# Side-chain swaps in a nanobody against a bacterial cupin

The target is a bacterial protein of the quercetin dioxygenase-like cupin family. The site considered here combines short stretches of β-strand with neighboring loops.

Target sequence: MKRLVLAAASLLPVFAACAQQAPQAQEQQMRIQRNGSQPSQKGPADWFTGSVRIDPLTIAEDPRFGVASVTFEPGARTAWHTHPLGQTLIVTAGLGWTQCEGEAVVEIRPGDVIWCPPGHRHWHGASPGSAMTHIAIQESLNGKMVEWFEHVPDAVYLAGPAEAR

Starting nanobody (VHH, 123 residues): QVQLQESGGGLVQAGGSLRLSCTASGRIKNIFAMGWFRQAPGKEREFVATVIWSDGSTDYADSVKGRFTISRDNAKNTVYLQMNSLKPEDTAVYYCAASSSFYGRIERGYGYWGQGTQVTVSS

Backbone model:
């Protein structure tokens, strides 16, 4: 016996752990994760070429999307991948390269916001001579966030952007 | 697509041990973490343990910490849950789950699920 309508409830249900609404939900407070307070993760070799550091930024109790800061050393980049609900990148430092399959490599710089549409294969990473950091934001669709494919070979990566402006 | 198959469930007396296995197939490179959740009759499914596929770091629900150990064998695409000092309260269907990103204990972040294996701990 639980919530407004079905809270009804006792027992025995469900609502979720007798916890609930309107939540009777658990009380939540503002949370601050201080910069540098959490260990970094090494980017898995199955998903990246070169050295990549991942700093997760999703600290909500029951998040609906993932957020991370991702730092690429010069020459490092993701494998080709897709996101079922798309991906937003926000470049925060350095000089990056990105490509949607079938299009040219594009240079990206701090302050740029990149939208990668659902289902489109793409990659992103640092330029060959400079590191890059971006925030990545992607929603989950039924617990699934990404589909990974093959690594980006040097020949494809080094094709590079057209003349930078 | 990732497919997960559990094995190793069964009946055991309190104080005993069981080892669950879960083998992944299909698009294995999508896996960031694998873990175990369980659902006792009449209760909601709850987190048990998780392991990050690439570096082996682990997390456990407080109710099982010190008694259960999750481990992985990346060569066999398999995770194990070693369950020691079992109690009647551990009786549940145990589900293997996999996530393509880091959600830790949060069920919403696990997009791939096995069929479940029954563990029954008799008093």
């Amino acid at each position: 016996m639980k919530r407004l309508v079905l809270a009804a409830a006792s027992l025995l249900p469900v609502f979720a752990a007798c916890a609930q609404q309107a939540p009777q939900a658990q009380e939540q407070q503002m949370r601050i994760q201080r910069n540098g307070s959490q260990p970094s993760q090494k980017g898995p070799a199955d998903w990246f070429t070169g050295s990549v550091r991942i700093d997760p930024l999703t600290i909500a109790e029951d998040p609906r999307f993932g957020v991370a800061s991702v730092t690429f050393e010069p020459g490092a980049r993701t494998a080709w991948h897709t996101h079922p609900l798309g991906q937003t990148l926000i470049v925060t430092a350095g000089l990056g390269w990105t490509q949607c399959e079938g299009e040219a490599v594009v240079e990206i710089r701090p302050g740029d916001v990149i939208w990668c549409p659902p289902g489109h294969r793409h990659w992103h990473g640092a330029s060959p001579g400079s590191a890059m950091t971006h925030i990545a934001i992607q929603e989950s669709l039924n617990g699934k966030m990404v589909e990974w494919f093959e690594h980006v070979p040097d020949a494809v990566y080094l094709a590079g952007p057209a003349e930078a402006r | 697509q990732v497919q997960l198959q559990e094995s190793g469930g069964g009946l055991v007396q309190a104080g005993g041990s069981l080892r669950l296995s879960c083998t992944a197939s299909g698009r294995i490179k999508n896996i960031f973490a694998m873990g175990w959740f369980r659902q006792a009759p009449g209760k909601e499914r709850e987190f048990v343990a998780t392991v990050i596929w690439s570096d082996g770091s682990t997390d456990y629900a407080d109710s099982v910490k010190g008694r259960f150990t999750i481990s992985r064998d990346n060569a066999k695409n398999t995770v194990y849950l070693q369950m020691n000092s079992l109690k009647p309260e551990d009786t549940a269907v145990y589900y293997c789950a996999a996530s393509s990103s880091f959600y830790g204990r949060i069920e919403r972040g696990y997009g791939y699920w096995g069929q479940g294996t029954q563990v029954t701990v008799s008093s």

All complex structures are predicted, and effects on binding are judged from those predictions rather than measured. Numbering runs sequentially along each chain, without an antibody scheme. Each trial modifies the baseline, the best design so far, and all swaps lie in the binder's recognition loops (CDRs).

## Trial 1. S54V, G109L, Y110F, G111I

In CDR2, S54 rests on target P44. In CDR3, G109 and Y110 graze target G143, with which G111 shares a backbone-to-backbone hydrogen bond. With these four swaps, the complex is predicted to form far less readily.

L109 and I111 both lie against target G143, but the hydrogen bond disappears, as does the contact of binder Y112 with target K144. The added bulk may displace CDR3, though no single swap can be blamed.

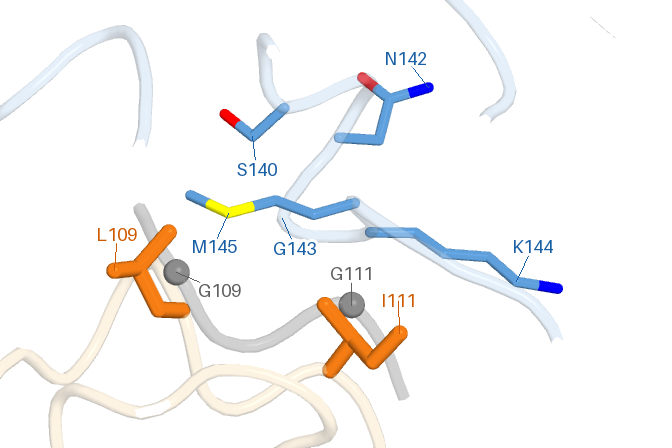
G111I and G109L near target G143, K144 and M145, with old side chains gray, new ones orange and target residues blue. Dashes in these pictures mark polar contacts in a single prediction; the text counts only contacts that most of the models share.

## Trial 2. F32Q, S101F, G109S, Y112R

F32 in CDR1 lies against target W47. In CDR3, S101 and Y112 meet target M145 and K144, respectively, and G109 brushes target G143. So edited, the binder is predicted to bind far less strongly.

No reliable bound arrangement emerges, so contacts cannot explain the loss.

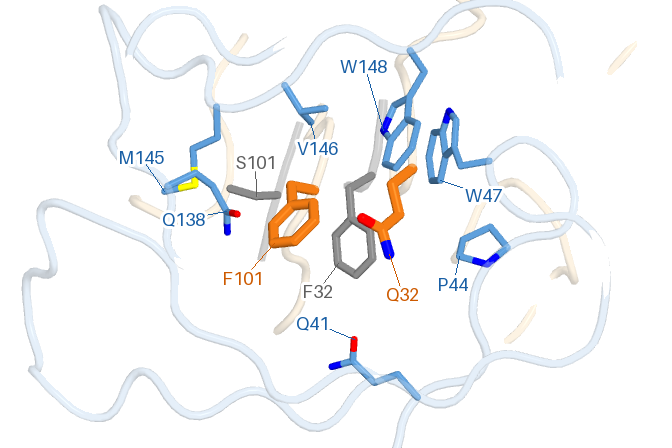
F32Q and S101F with target P44, W47 and M145.

## Trial 3. G109H

G109 in CDR3 has no side chain and only skims target G143. The G109H swap enhances predicted affinity and enters the baseline.

H109 hydrogen-bonds to target S140 and the backbone of target P63. Its imidazole can both donate and accept hydrogen bonds, and probably helps by bridging two target loops.

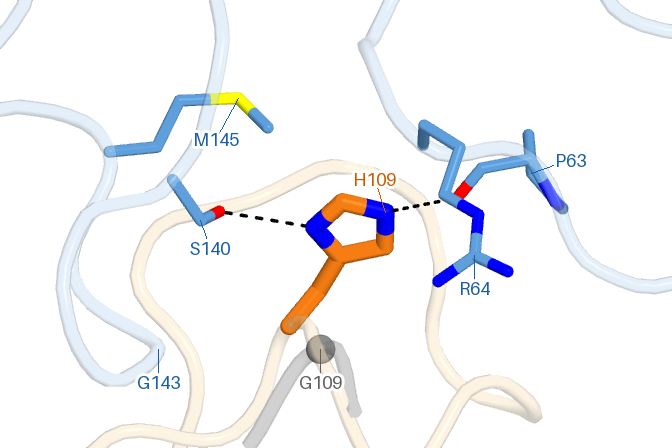
G109H with target P63, S140 and G143.

## Trial 4. I52R

I52 in CDR2 makes no consistent contact with the target. The expectation is that I52R leaves binding about unchanged, and it is not retained.

The longer arginine reaches target Q41, but that contact apparently adds little by itself.

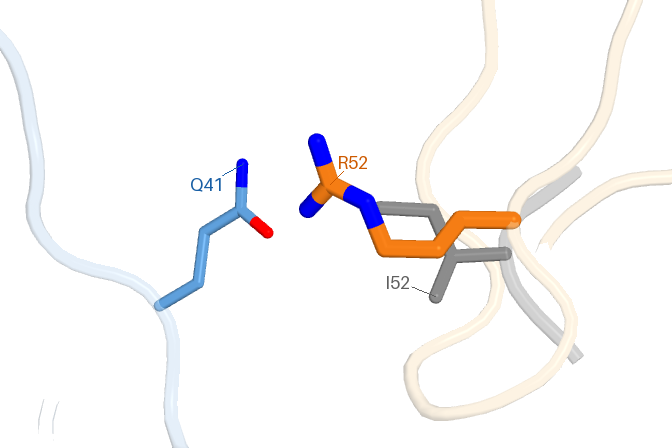
I52R with target Q41.

## Trial 5. R27V, N30D, S100N, I106F

In CDR1, R27 and N30 both touch target E147 and hydrogen-bond to the target W148 backbone, and R27 forms a salt bridge with that glutamate. In CDR3, S100 bonds to the target M145 backbone and I106 contacts target P63. After these swaps, the complex is expected to form less readily.

N100 adds a bond to the target V146 backbone and F106 reaches target E61. However, V27 disengages, D30 only brushes the target, and binder K29 loses its bond to the target F149 backbone. A loosened CDR1 plausibly outweighs the gains.

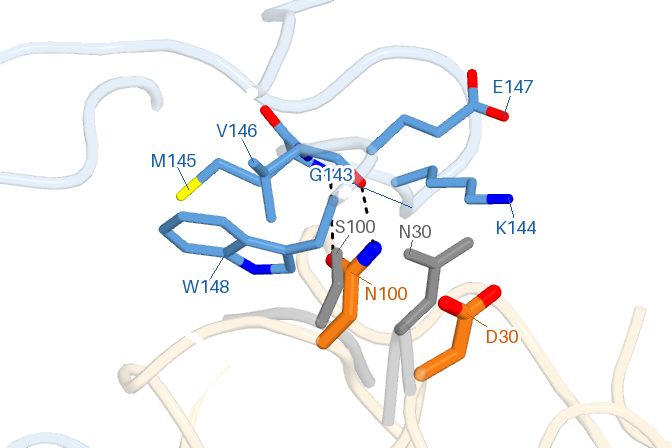
S100N and N30D with target M145, V146, E147 and W148.

## Trial 6. N30L

Binder N30 sits against target E147 and bonds to the target W148 backbone. With N30L, the binder is predicted to bind less strongly.

Leucine keeps the contact with target E147, but the hydrogen bond goes, along with that between binder K29 and target F149. A nonpolar side chain seems poorly suited to this exposed stretch of backbone, despite new contacts elsewhere.

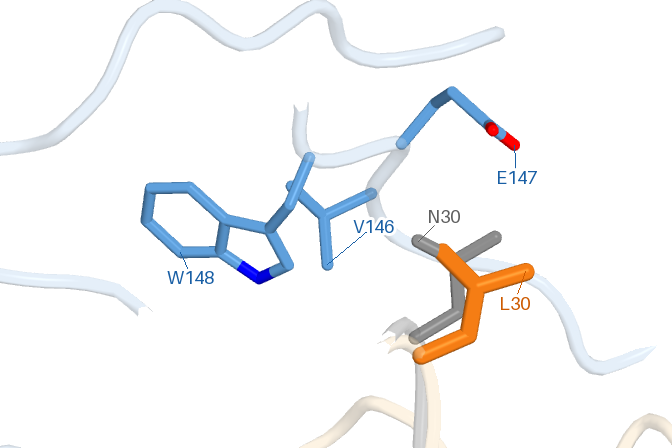
N30L with target V146, E147 and W148.

## Trial 7. R108V

R108 in CDR3 forms a salt bridge with target D62 while lying against the similarly charged target R64. The R108V swap reduces computed affinity.

Valine merely grazes target G143. The salt bridge is probably worth more than any relief from repulsion.

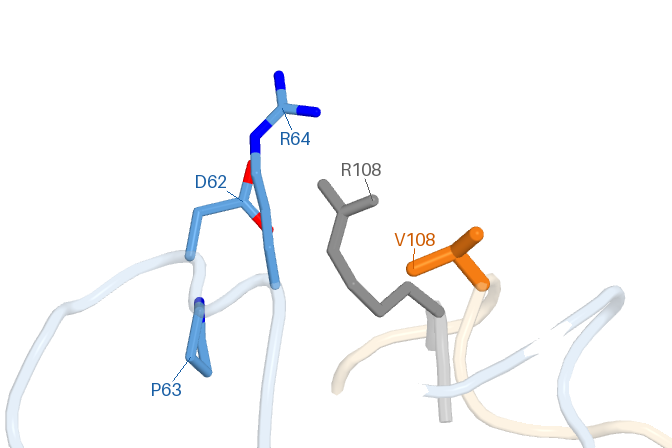
R108V with target D62, P63 and R64.

## Trial 8. M34I, S100D, G104P, H109R

M34 in CDR1 and G104 in CDR3 have no lasting target contacts. Binder S100 bonds to target M145, and H109 to target P63 and S140. Together, the swaps are expected to leave binding much the same, so the baseline stands.

D100 bonds to the backbone of target M145 and V146, and R109 to that of target P63 and F65. I34 and P104 remain unengaged. The new bonds may simply offset the lost one to target S140.

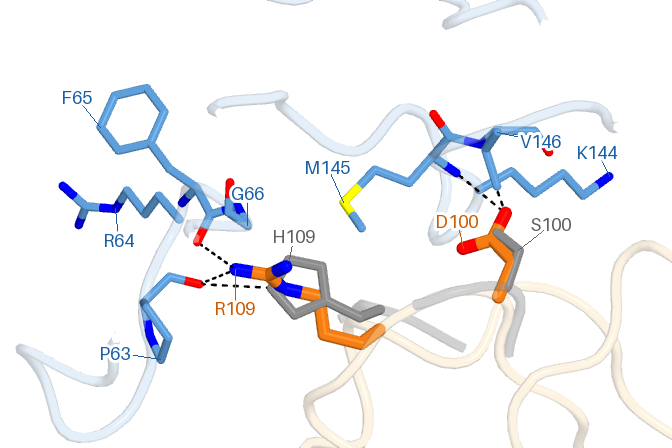
H109R and S100D with target P63, F65, M145 and V146.

## Trial 9. K29I, N30D, F32Y, S100N

K29 in CDR1 bonds through its backbone to target W47, lies on W148 and bonds to the F149 backbone. Binder N30 meets target E147 and W148, F32 meets target P44 and W47, and S100 bonds to target M145. With these swaps, the complex is predicted to form about as readily, and the baseline is unchanged.

Y32 gains a hydrogen bond to target Q41, and N100 one to the target V146 backbone. I29 loses the bond to target F149, and D30 puts negative charge beside target E147. These effects may cancel.

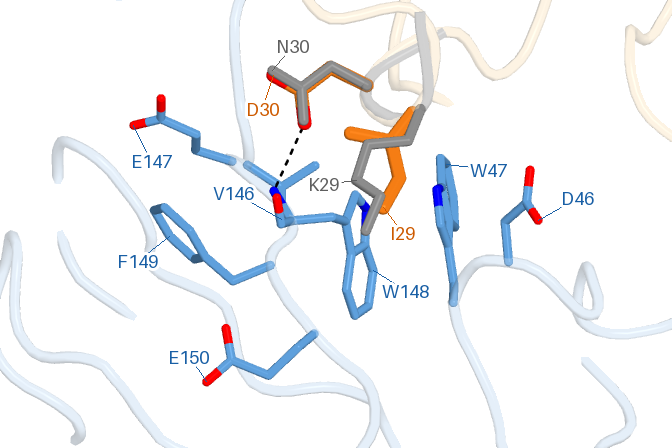
K29I and N30D with target W47, E147, W148 and F149.

## Trial 10. N30I

Binder N30 contacts target E147 and the W148 backbone. Carrying N30I, the binder is predicted to bind far less strongly.

Its placement is too uncertain to assign contacts. Isoleucine is nonpolar like leucine, and its β-branch may additionally distort CDR1.

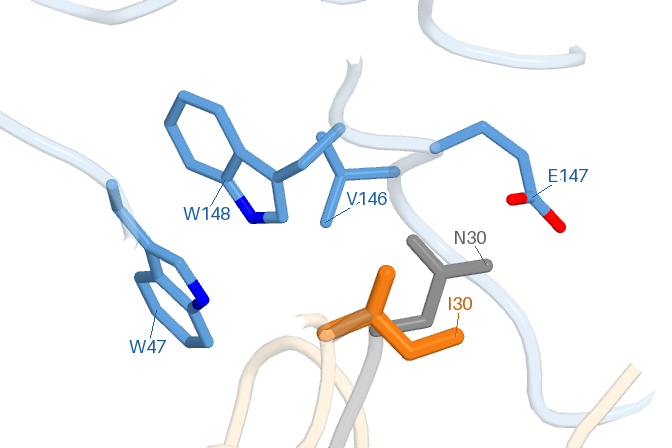
N30I with target W47, E147 and W148.

## Trial 11. K29I, N30D, F32Y, I52R

Binder K29, N30 and F32 together cover target P44, W47 and E147 through F149, while binder I52 has no steady partner. The combination enhances predicted affinity, and all four swaps join the baseline.

Y32 hydrogen-bonds to target Q41, and R52 lies against the same glutamine. I29 and D30 preserve the bonds to target W47 and W148, respectively. I52R alone was neutral, as were the other three alongside S100N, so the gain may depend on the combination, perhaps through shared engagement of target Q41.

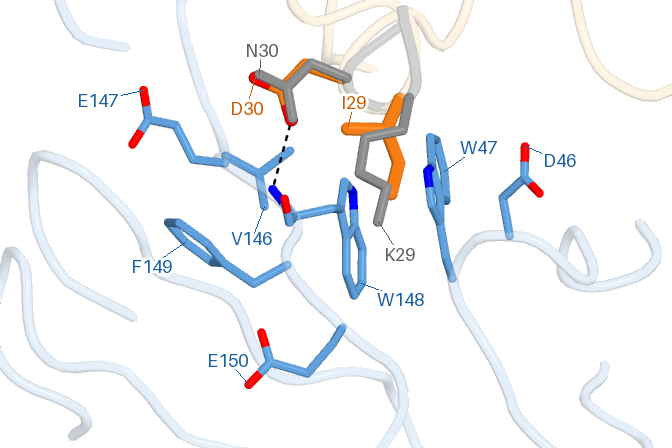
K29I and N30D with target D46, W47, E147 and W148.

## Trial 12. I29S, S100R, R108S, G111S

Binder I29 meets target W47 and W148, while S100, R108 and G111 form polar links to target M145, D62 and G143, respectively. The expectation is that these swaps greatly weaken binding.

No dependable complex is obtained. Changing several CDR3 anchors at once is a plausible cause, but their effects cannot be separated.

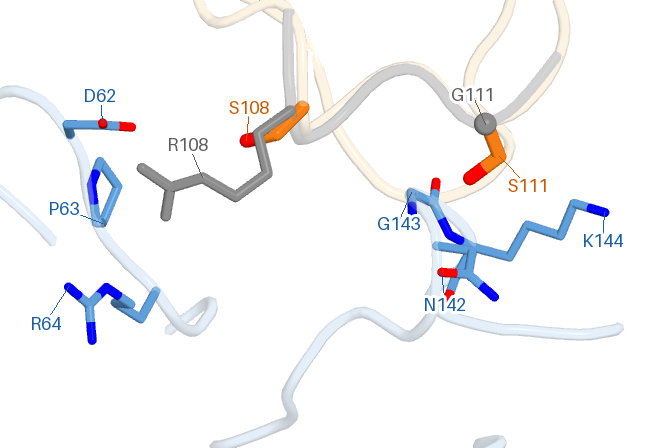
R108S and G111S, overlaid on the earlier design's pose, with target D62, R64 and G143.

## Trial 13. R108E

Binder R108 pairs with target D62, close to target R64. With this charge reversed, the complex is predicted to form less readily.

E108 only skims target G143 and does not pair with R64. Binder F102 and Y103 also lose contact with target A68 and T58, respectively. As with valine, the missing salt bridge probably matters most.

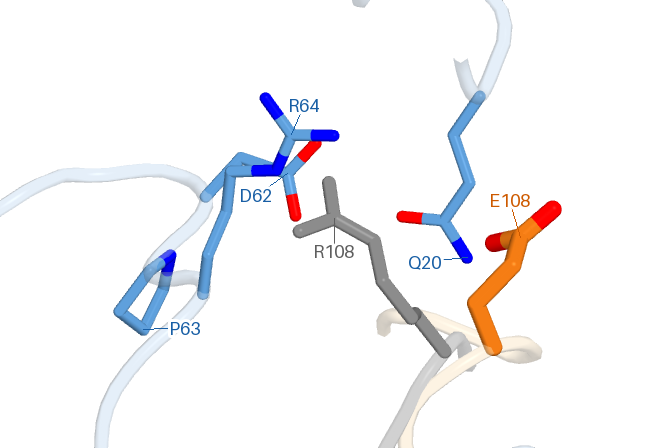
R108E with target D62, P63 and R64.

## Trial 14. S100A

S100 in CDR3 hydrogen-bonds to the target M145 backbone. With S100A, the binder is expected to bind less strongly.

Alanine loses that bond and only brushes target W47 and V146. Because the swap removes just a hydroxyl, that polar group is the likely contributor.

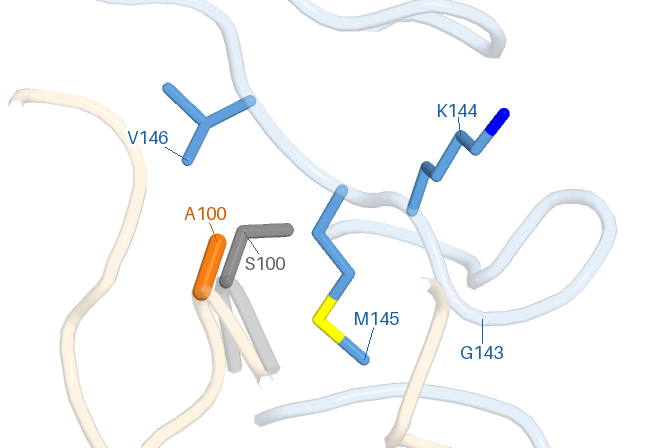
S100A with target K144, M145 and V146.

## Trial 15. I29R

Binder I29 rests on target W148 and bonds through its own backbone to target W47. The I29R swap is roughly neutral for predicted affinity and is not kept.

Arginine retains both contacts and restores the bond to the target F149 backbone once made by lysine, which suggests that this bond adds little.

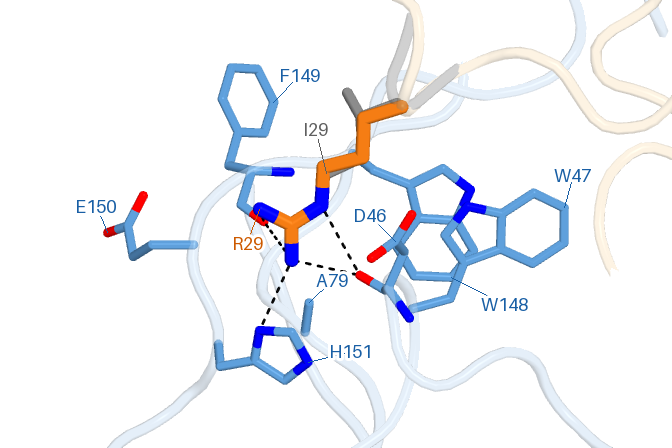
I29R with target W47, W148 and F149.

## Trial 16. F102Y, I106L, G111I, Y112K

In CDR3, F102 contacts target A68, I106 grazes target E61 and D62, G111 bonds to target G143, and Y112 lies on target K144. These swaps are expected to weaken binding sharply.

The model settles on no trustworthy arrangement, so the cause is unresolved. G111I, shared with trial 1, is one suspect.

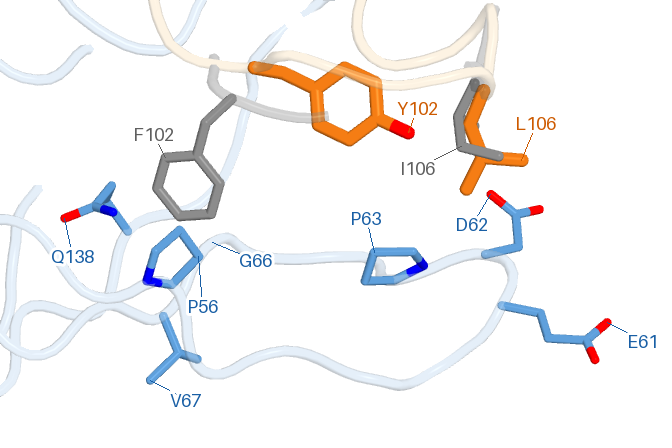
F102Y and I106L, overlaid on the earlier design's pose, with target E61, D62, P63 and V67.

## Final design

The best design comes from trial 11 and carries K29I, N30D, F32Y, I52R and G109H. Its interface is modelled with confidence, and its predicted binding is far better than that of the starting nanobody.

Final sequence: QVQLQESGGGLVQAGGSLRLSCTASGRIIDIYAMGWFRQAPGKEREFVATVRWSDGSTDYADSVKGRFTISRDNAKNTVYLQMNSLKPEDTAVYYCAASSSFYGRIERHYGYWGQGTQVTVSS

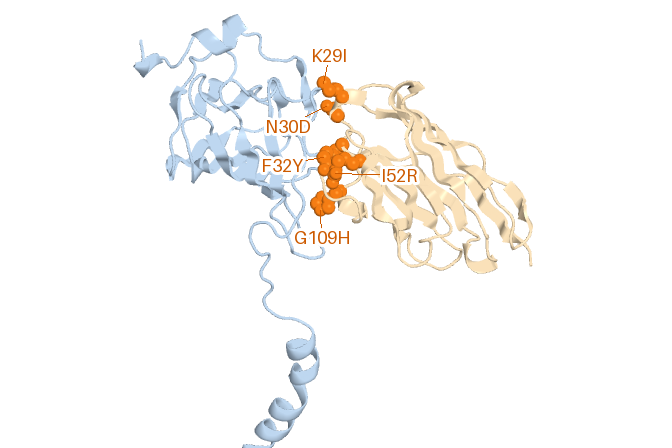
The final complex, with the target pale blue, the binder pale orange and side chains that differ from the start as orange spheres.

## What the target favors

The predictions favor polar groups that reach the target's exposed backbone. In CDR3, binder position 100 prefers a small hydrogen-bonding residue facing target M145, histidine at 109 bonds to target P63, and arginine at 108 pairs with target D62. Binder Y103 also engages target T58 and the backbone of F65 and V67, although it is never varied.

In CDR1, binder position 30 favors a short polar side chain, asparagine or aspartate, at the target W148 backbone. Position 29 accommodates lysine, isoleucine or arginine. Binder Y32 and R52 around target Q41 are favored as part of a combination.

The predictions argue against branched hydrophobic residues at binder position 30, alanine at 100, and removing or reversing the charge at 108. Glycine at 111 is probably best kept against target G143: every variant replacing it fares far worse, although none tests that swap alone.